Substitutions in a minibinder against an antibiotic biosynthesis monooxygenase

The starting design is a 65-residue minibinder that meets its target, an antibiotic biosynthesis monooxygenase, mainly through a central loop, its third helix and its tail.

Target sequence: MNKPTQTAKPYYRIDSFLVPVAARTEFLARVHETHAVLRQQDGFRQDFIVEQHLDEAKLTIVTVAEWDNEDVVANARKQVQVLHAKNNFDPQQFFARLGIKAEMGNYRPVAE

Starting design: SIDIDEKADANGMVPVSPATRRKIEKPLPFVLPRKARRLRRILSKPGKVTKAEADELLDQFNGFA

Backbone model:
């Protein structure tokens, strides 16, 4: 199956997390595990995982996943759900336990 | 987590179960306040939501990085 390169504008999933410093290591382990699944999906282009320390207690982590188009993201969501089910992982319960707040969003490129 | 049928009907609309609607009646400590207000607004309307709104709900309630 050929990757559409000329007819598809990229589509972005960008998530922002407010993370207690004490939770950083455990949170990032789950992020890396999830992004390893994303990297195997058809239509995946690239990802970035970045952080900003706000003070001694809190940091922001932003995750970016770039996709060929909006349609391929639906399958990626399903594959992440499969991973989480296999691991008995509930993201909401995980966030609540660690004191993490999250905002998930889907973005299109700015038109020229 | 929530269970939403990802297939939109002919009008681009997606049904949302009563069980899913009840999840916003509880505190959402894992959600930034402005996002929580938006999710509650989406689910305050009875009936169906748009496909984009369904995706937003799925991302926030079931999603991870």
């Amino acid at each position: 199956m050929n990757k559409p390169t000329q007819t598809a504008k990229p589509y972005y999933r960008i998530d922002s997390f407010l993370v207690p410093v004490a939770a950083r290591t455990e949170f990032l382990a789950r992020v890396h595990e999830t992004h390893a699944v994303l990297r195997q999906q058809d239509g995946f282009r690239q990802d970035f995982i970045v952080e900003q320390h706000l003070d001694e207690a809190k940091l922001t982590i932003v995750t970016v996943a770039e996709w060929d188009n909006e349609d391929v993201v639906a399958n990626a969501r399903k594959q992440v759900q499969v991973l989480h089910a296999k691991n008995n992982f509930d993201p909401q319960q995980f966030f609540a336990r660690l004191g993490i707040k999250a905002e998930m969003g889907n973005y299109r490129p700015v038109a020229e | 987590s929530i269970d939403i049928d990802e297939k939109a009907d002919a009008n681009g609309m997606v049904p949302v179960s009563p069980a899913t609607r009840r999840k916003i009646e509880k505190p959402l400590p894992f959600v930034l306040p402005r996002k929580a207000r938006r999710l509650r607004r989406i689910l305050s309307k009875p009936g169906k939501v748009t496909k984009a709104e369904a995706d937003e709900l799925l991302d926030q309630f079931n999603g991870f990085a």

The binder's loop lies along the target strand from Lys101 to Glu103, its third helix faces the target's Arg13, Arg77 and Met104, and its Phe64 sits among aromatic side chains. All structures and changes in binding here are computed, and none has been checked by experiment. Each step is compared with the working design, the best one so far.

1. Q: Is the F64P variant predicted to be worse at binding than the working design? A: Yes, it is worse. The binder's Phe64 nestles among the target's Phe27, Val31, Phe89, Phe94 and Phe95. Proline offers much less surface and constrains the backbone, though the variant's placement is too uncertain to show what matters.

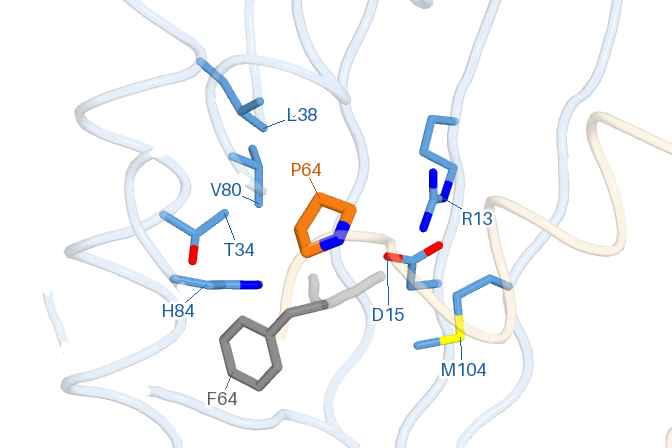
Close-up of F64P near the target's Thr34, Leu38 and His84, with the old side chain gray, the new one orange and target residues blue. These views use one predicted model apiece and draw its polar contacts as dashes; the text follows the consensus of the predictions, so the two can differ.

2. Q: True or false: with R34A and A65F, predicted binding falls below that of the working design. A: True, it falls. The binder's Arg34 forms a salt bridge with the target's Glu103, and its terminal Ala65 fits against the target's Phe17, Val31 and Thr63. Lost charge or added bulk could be responsible, but no reliable pose emerges.

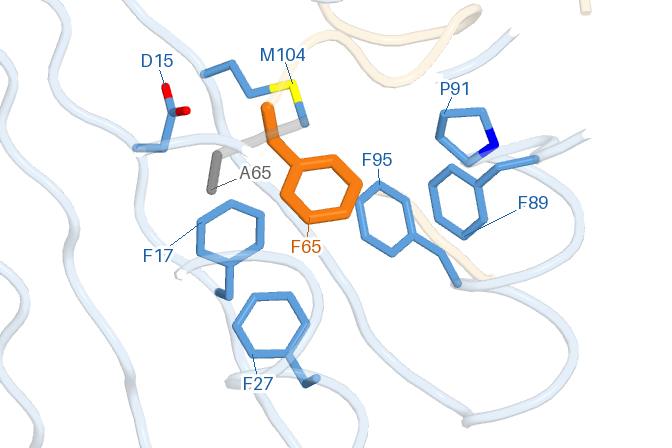
A65F with the target's Phe17, Phe27 and Phe95.

3. Q: Is the F64K variant expected to bind less well than the working design? A: Yes, less well. Its position on the target is unresolved, but a charged, flexible lysine is probably a poor substitute for a ring in a greasy pocket.

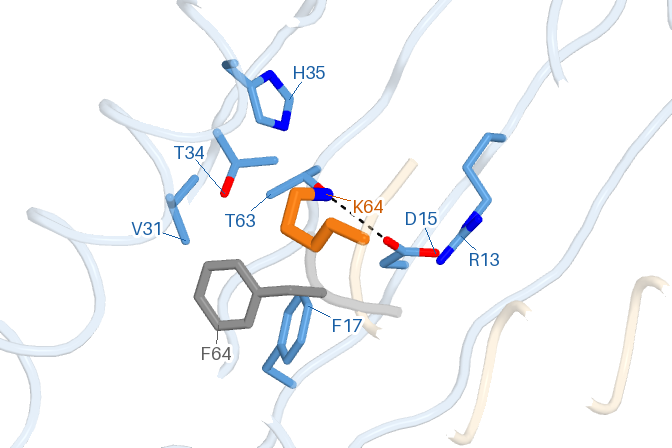
F64K with the target's Asp15, His35 and Thr63.

4. Q: If F30Y and F61T were the only differences, would predicted binding remain the same? A: No, it would decrease. In the working design, the loop's Phe30 rests against the target's Gln92 and Phe95, and the backbone of helical Phe61 hydrogen-bonds to that same Gln92. Threonine tends to suit helices poorly, but the pose is uncertain and neither substitution is isolated.

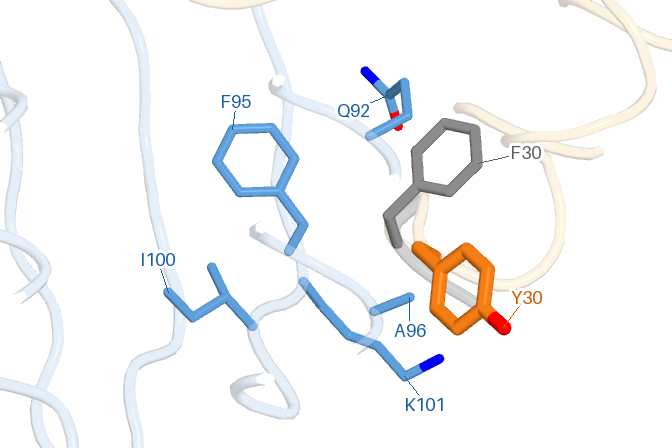
F30Y with the target's Gln92, Phe95 and Ala96.

5. Q: Suppose F64Y is present. Is the design a poorer binder in the prediction? A: Yes, a poorer one. Tyrosine adds only a hydroxyl, which the hydrophobic pocket may not accommodate; the modelled complex is too doubtful to confirm this.

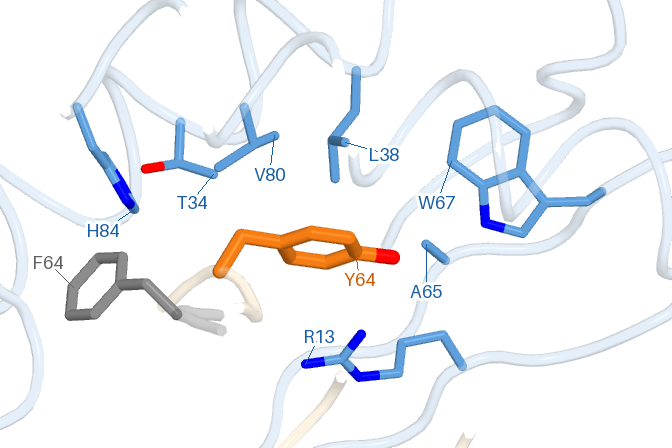
F64Y with the target's Arg13, Leu38 and Val80.

6. Q: Should D59E be avoided? A: Yes, predicted binding drops. From the third helix, the binder's Asp59 makes salt bridges with the target's Arg13 and Arg77 and a hydrogen bond to its Asn106. Glutamate keeps the charge, so its extra length is the suspect, although no dependable pose is found.

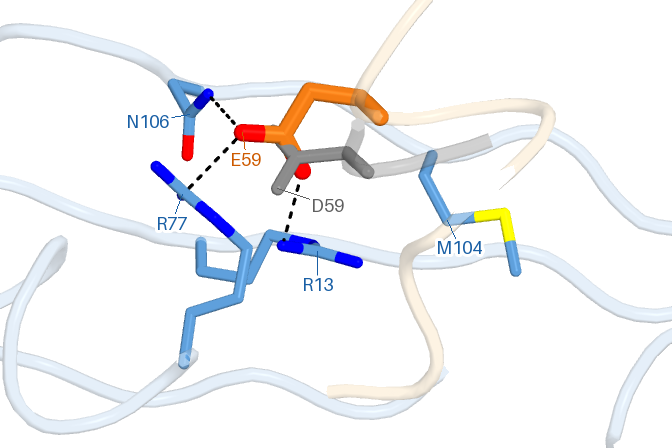
D59E with the target's Arg13, Arg77 and Asn106.

7. Q: Is the Q60N variant predicted to be worse at binding than the working design? A: No, it is far better. In the third helix, the binder's Gln60 hydrogen-bonds to the backbone of the target's Ala102 and Met104. Asn60 keeps only the Met104 bond but also lies against that residue. The binder's Pro27 now meets the target's Gln92, and its Phe30 trades that partner for Ala96. The shorter amide may allow a snugger fit. Q60N is carried forward.

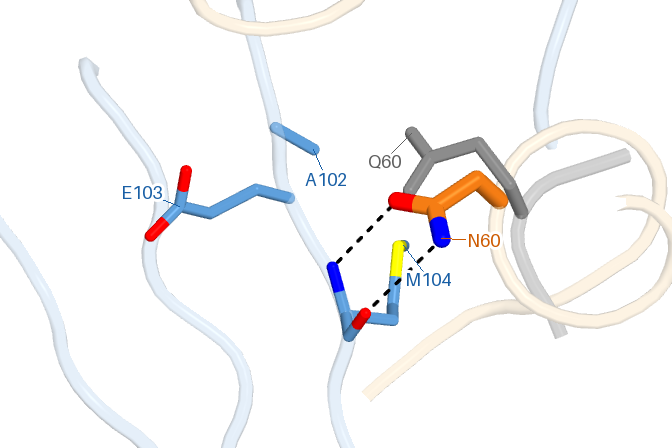
Q60N with the target's Ala102, Glu103 and Met104.

8. Q: True or false: with K35R and F61V, predicted binding falls below that of the working design. A: True, and by a wide margin. The binder's Lys35, in its second helix, lies against the target's Glu103. Arginine preserves the charge, while valine removes a ring and is less comfortable in a helix. With no trustworthy pose, the cause stays open.

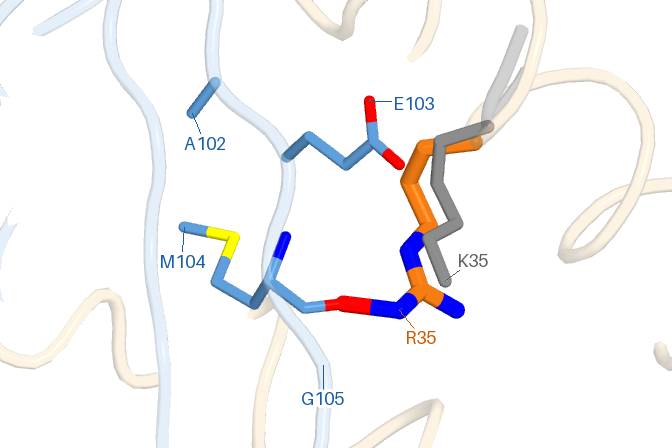
K35R with the target's Glu103 and Met104.

9. Q: Is F64Y, now added alongside the binder's Asn60, expected to bind less well than the working design? A: Yes, much less well. The pocket around the binder's Phe64 now also includes the target's Phe17. The variant again cannot be placed with confidence, and the hydroxyl remains the likely problem.

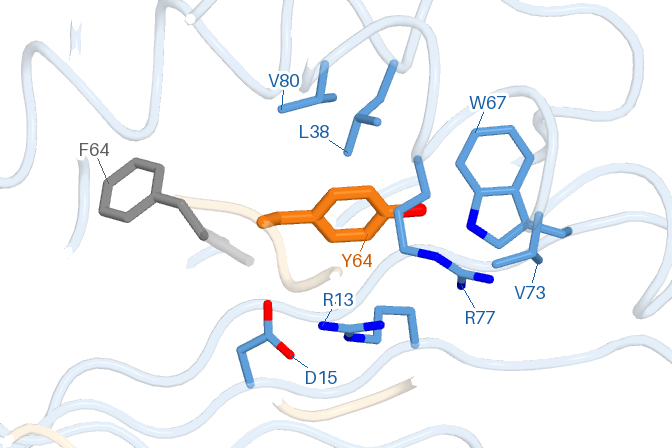
F64Y with the target's Arg13, Leu38 and Trp67.

10. Q: If L32D were the only difference, would predicted binding remain the same? A: Yes, about the same. The loop's Leu32 covers the target's Ser16, Leu18 and Lys101 to Glu103, whereas Asp32 finds no lasting partner. The binder shifts, losing backbone bonds to that strand and its salt bridge to Glu103. New contacts with the target's Gln81, Gln92 and Gln93 may compensate. Leucine stays.

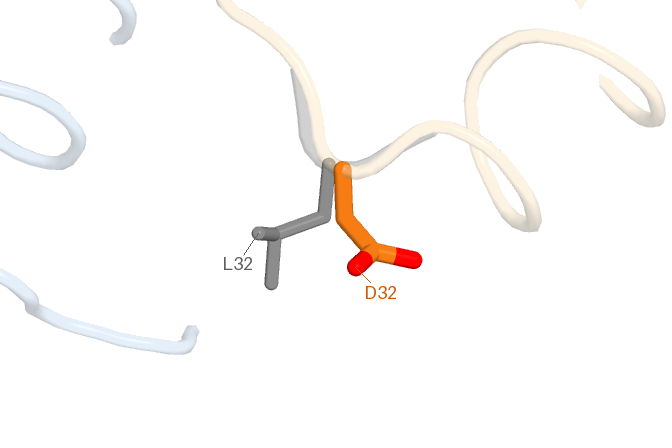
L32D, with the old binder laid onto the new pose and no target residue near enough to draw.

11. Q: Suppose N60D and G63S are present. Is the design a poorer binder in the prediction? A: Yes, a far poorer one. The binder's Asp60 loses the hydrogen bond to the target's Met104 backbone, plausibly because a carboxylate cannot donate one. In the tail, Gly63 only grazes the target, while Ser63 reaches the target's Arg13 and Arg77. The binder's Asp59 loses its salt bridge to Arg13. Either substitution could contribute.

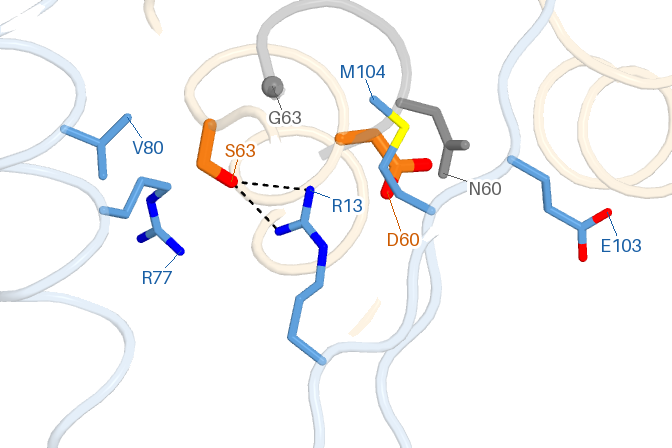
N60D and G63S with the target's Arg13, Arg77 and Met104.

12. Q: Should R34Q with F64K be avoided? A: Yes, predicted binding drops. The binder shifts, and its Gln34 does not replace the salt bridge to the target's Glu103. Its Lys64 pairs with the target's Asp15 and hydrogen-bonds to His35 and Thr63, but abandons the aromatic cluster. As in step 3, lysine seems an inadequate replacement, though R34Q may share the cost.

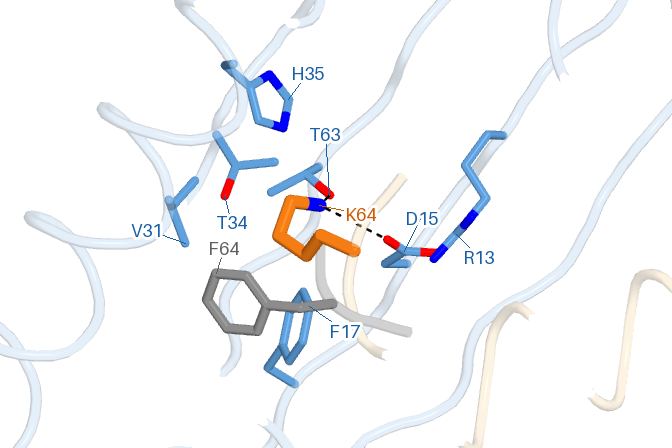
F64K with the target's Asp15, His35 and Thr63.

13. Q: Is the P27Y variant predicted to be worse at binding than the working design? A: No, it is better. Both proline and tyrosine at this position in the binder's first helix touch the target's Gln92. The larger ring may cover it more fully, but the contacts show no new partner and do not really explain the gain. P27Y is kept.

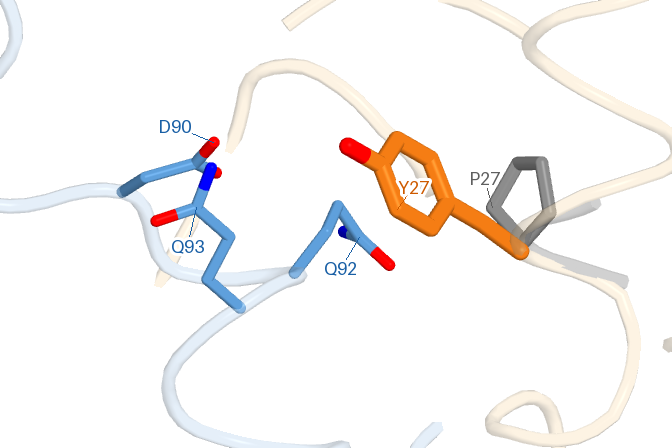
P27Y with the target's Asp90, Gln92 and Gln93.

14. Q: True or false: with S1G and F30Y, predicted binding falls below that of the working design. A: False; it rises. The binder's Ser1 only brushes the target's Asp90, whereas Gly1 makes backbone hydrogen bonds to Asp90 and Gln92. Its Tyr30 retains phenylalanine's contacts with the target's Phe95, Ala96 and Ala102. The binder's Lys23 gains a salt bridge to Asp90, and its Tyr27 spreads onto the target's Gln93 and Ala96. Both substitutions are carried forward, with credit unresolved.

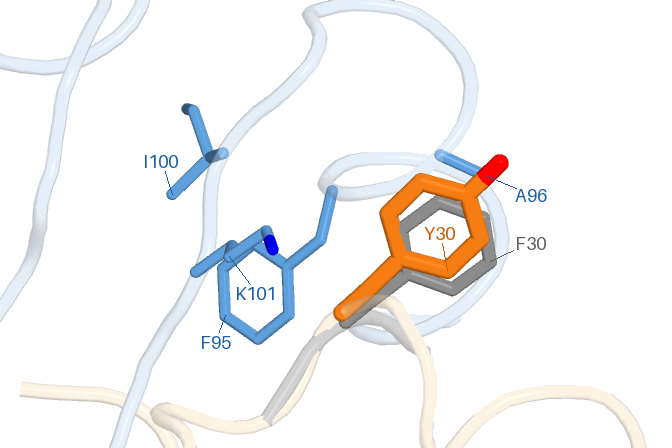
F30Y with the target's Phe95, Ala96 and Ile100.

15. Q: Is the variant with D59E and F64P expected to bind less well than the working design? A: Yes, less well. The binder's Glu59 still reaches the target's Asn106 but loses the Arg77 salt bridge. Its Pro64 leaves the aromatic pocket for the target's Arg13 and Leu38, and its Ala65 loses backbone bonds to the target's Asp15 and His35. Each substitution was also unfavorable alone, so both probably contribute.

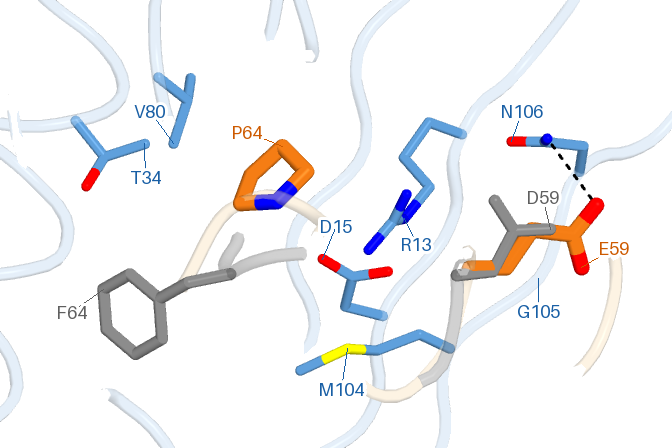
D59E and F64P with the target's Arg13, Thr34 and Asn106.

16. Q: If N60Q were the only difference, would predicted binding remain the same? A: No, it would decrease. Restoring glutamine regains the bond to the target's Ala102 backbone, but the binder's Gly1 and Lys23 let go of the target's Asp90. Together with step 7, this suggests that the shorter amide seats the whole binder better.

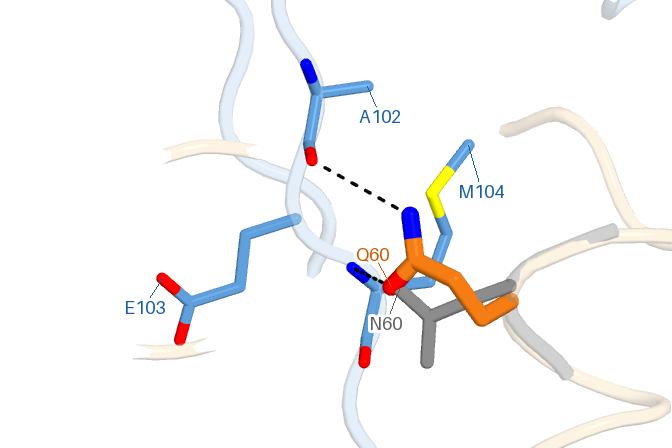
N60Q with the target's Ala102, Glu103 and Met104.

17. Q: Suppose Y27F and F64Y are present. Is the design a poorer binder in the prediction? A: Yes, a poorer one. The binder's Phe27 keeps tyrosine's partners, but its Tyr64 moves out of the aromatic cluster toward the target's Arg13, Leu38, Arg77 and Val80, and its Ala65 loses backbone bonds. Steps 5 and 9 make F64Y the likelier cause.

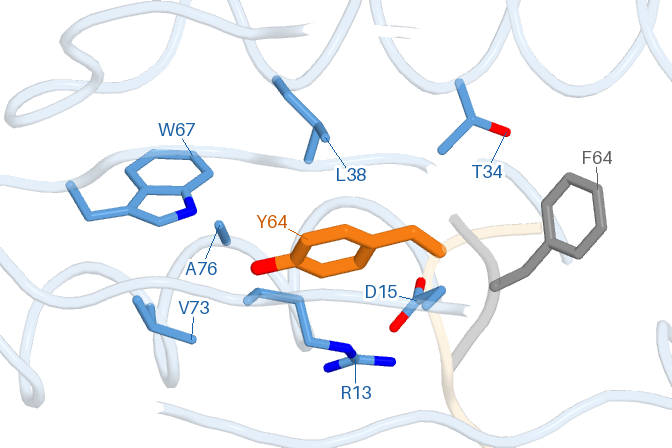
F64Y with the target's Arg13, Thr34 and Leu38.

18. Q: Should Y30W be avoided? A: Not necessarily; it is predicted to be about neutral. The binder's Trp30 preserves the contacts with the target's Phe95, Ala96 and Ala102 and adds Gly99. There seems to be room for a larger ring, but little reward. Tyrosine stays.

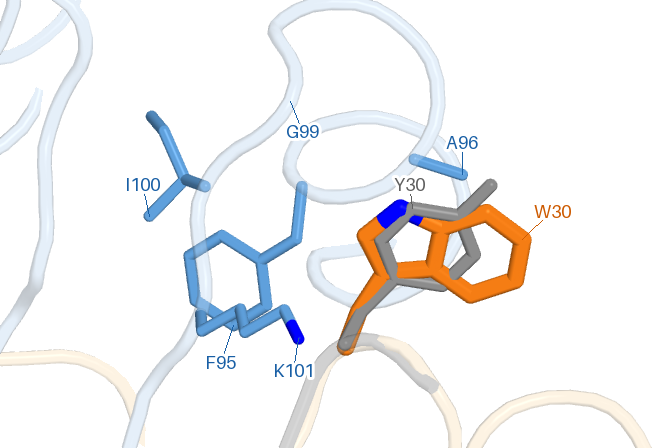
Y30W with the target's Phe95, Ala96 and Gly99.

19. Q: Is the variant with V31T and D59Q predicted to be worse at binding than the working design? A: Yes, it is worse. Valine and threonine at loop position 31 both just skim the target's Lys101 and Ala102. The binder's neutral Gln59 stays near the target's Asn106 but cannot form the Arg77 salt bridge, and salt bridges from the binder's Glu6 and Lys23 also vanish. D59Q looks the likelier cause, though it is not tested alone.

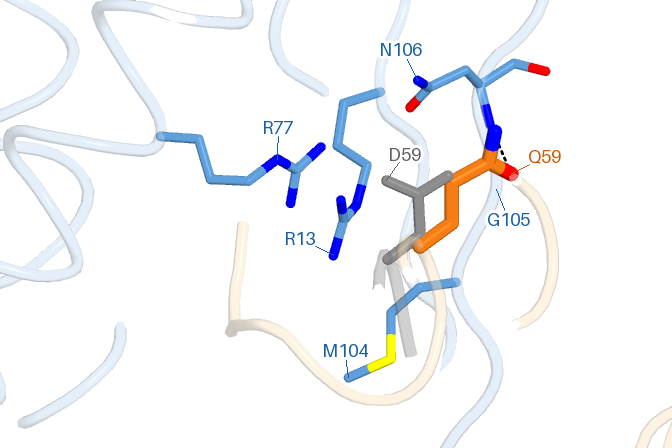
D59Q with the target's Arg13, Arg77 and Asn106.

The best design overall comes from step 14. It carries S1G, P27Y, F30Y and Q60N, has a confidently modelled interface, and is predicted to bind far better than the start.

Final design: GIDIDEKADANGMVPVSPATRRKIEKYLPYVLPRKARRLRRILSKPGKVTKAEADELLDNFNGFA

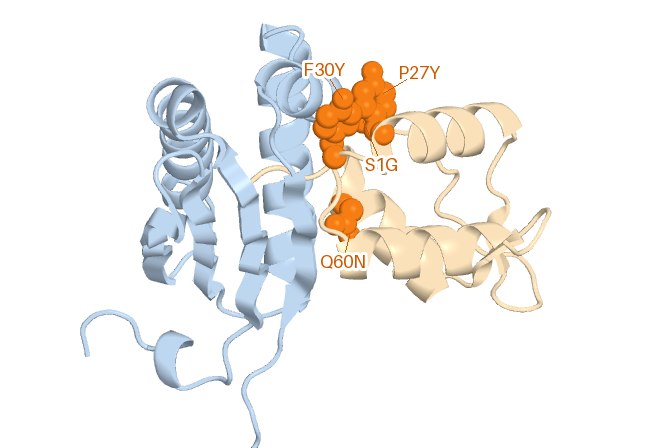
The whole final complex, with the target pale blue, the binder pale orange and side chains that differ from the start as orange spheres.

For this target, the predictions favor phenylalanine at binder position 64, filling the pocket lined by the target's Phe17, Phe27, Phe89, Phe94 and Phe95, with Ala65 bonding through its backbone alongside. They favor short polar side chains on the third helix: aspartate at 59 to pair with the target's Arg77, and asparagine at 60 for its Met104 backbone. Rings at binder positions 27 and 30 suit the target's surface from Gln92 to Ala96, with tyrosine and tryptophan about equal at 30. Glycine at 1 is favored together with tyrosine at 30, and leucine at 32 appears replaceable despite its broad contact.

The predictions disfavor proline, lysine or tyrosine at binder position 64, glutamate at 59 and glutamine at 60. Removing the charge at 34 or 59, replacing Phe61, adding charge at 60 and enlarging Ala65 also warrant caution, though each is seen only alongside another substitution.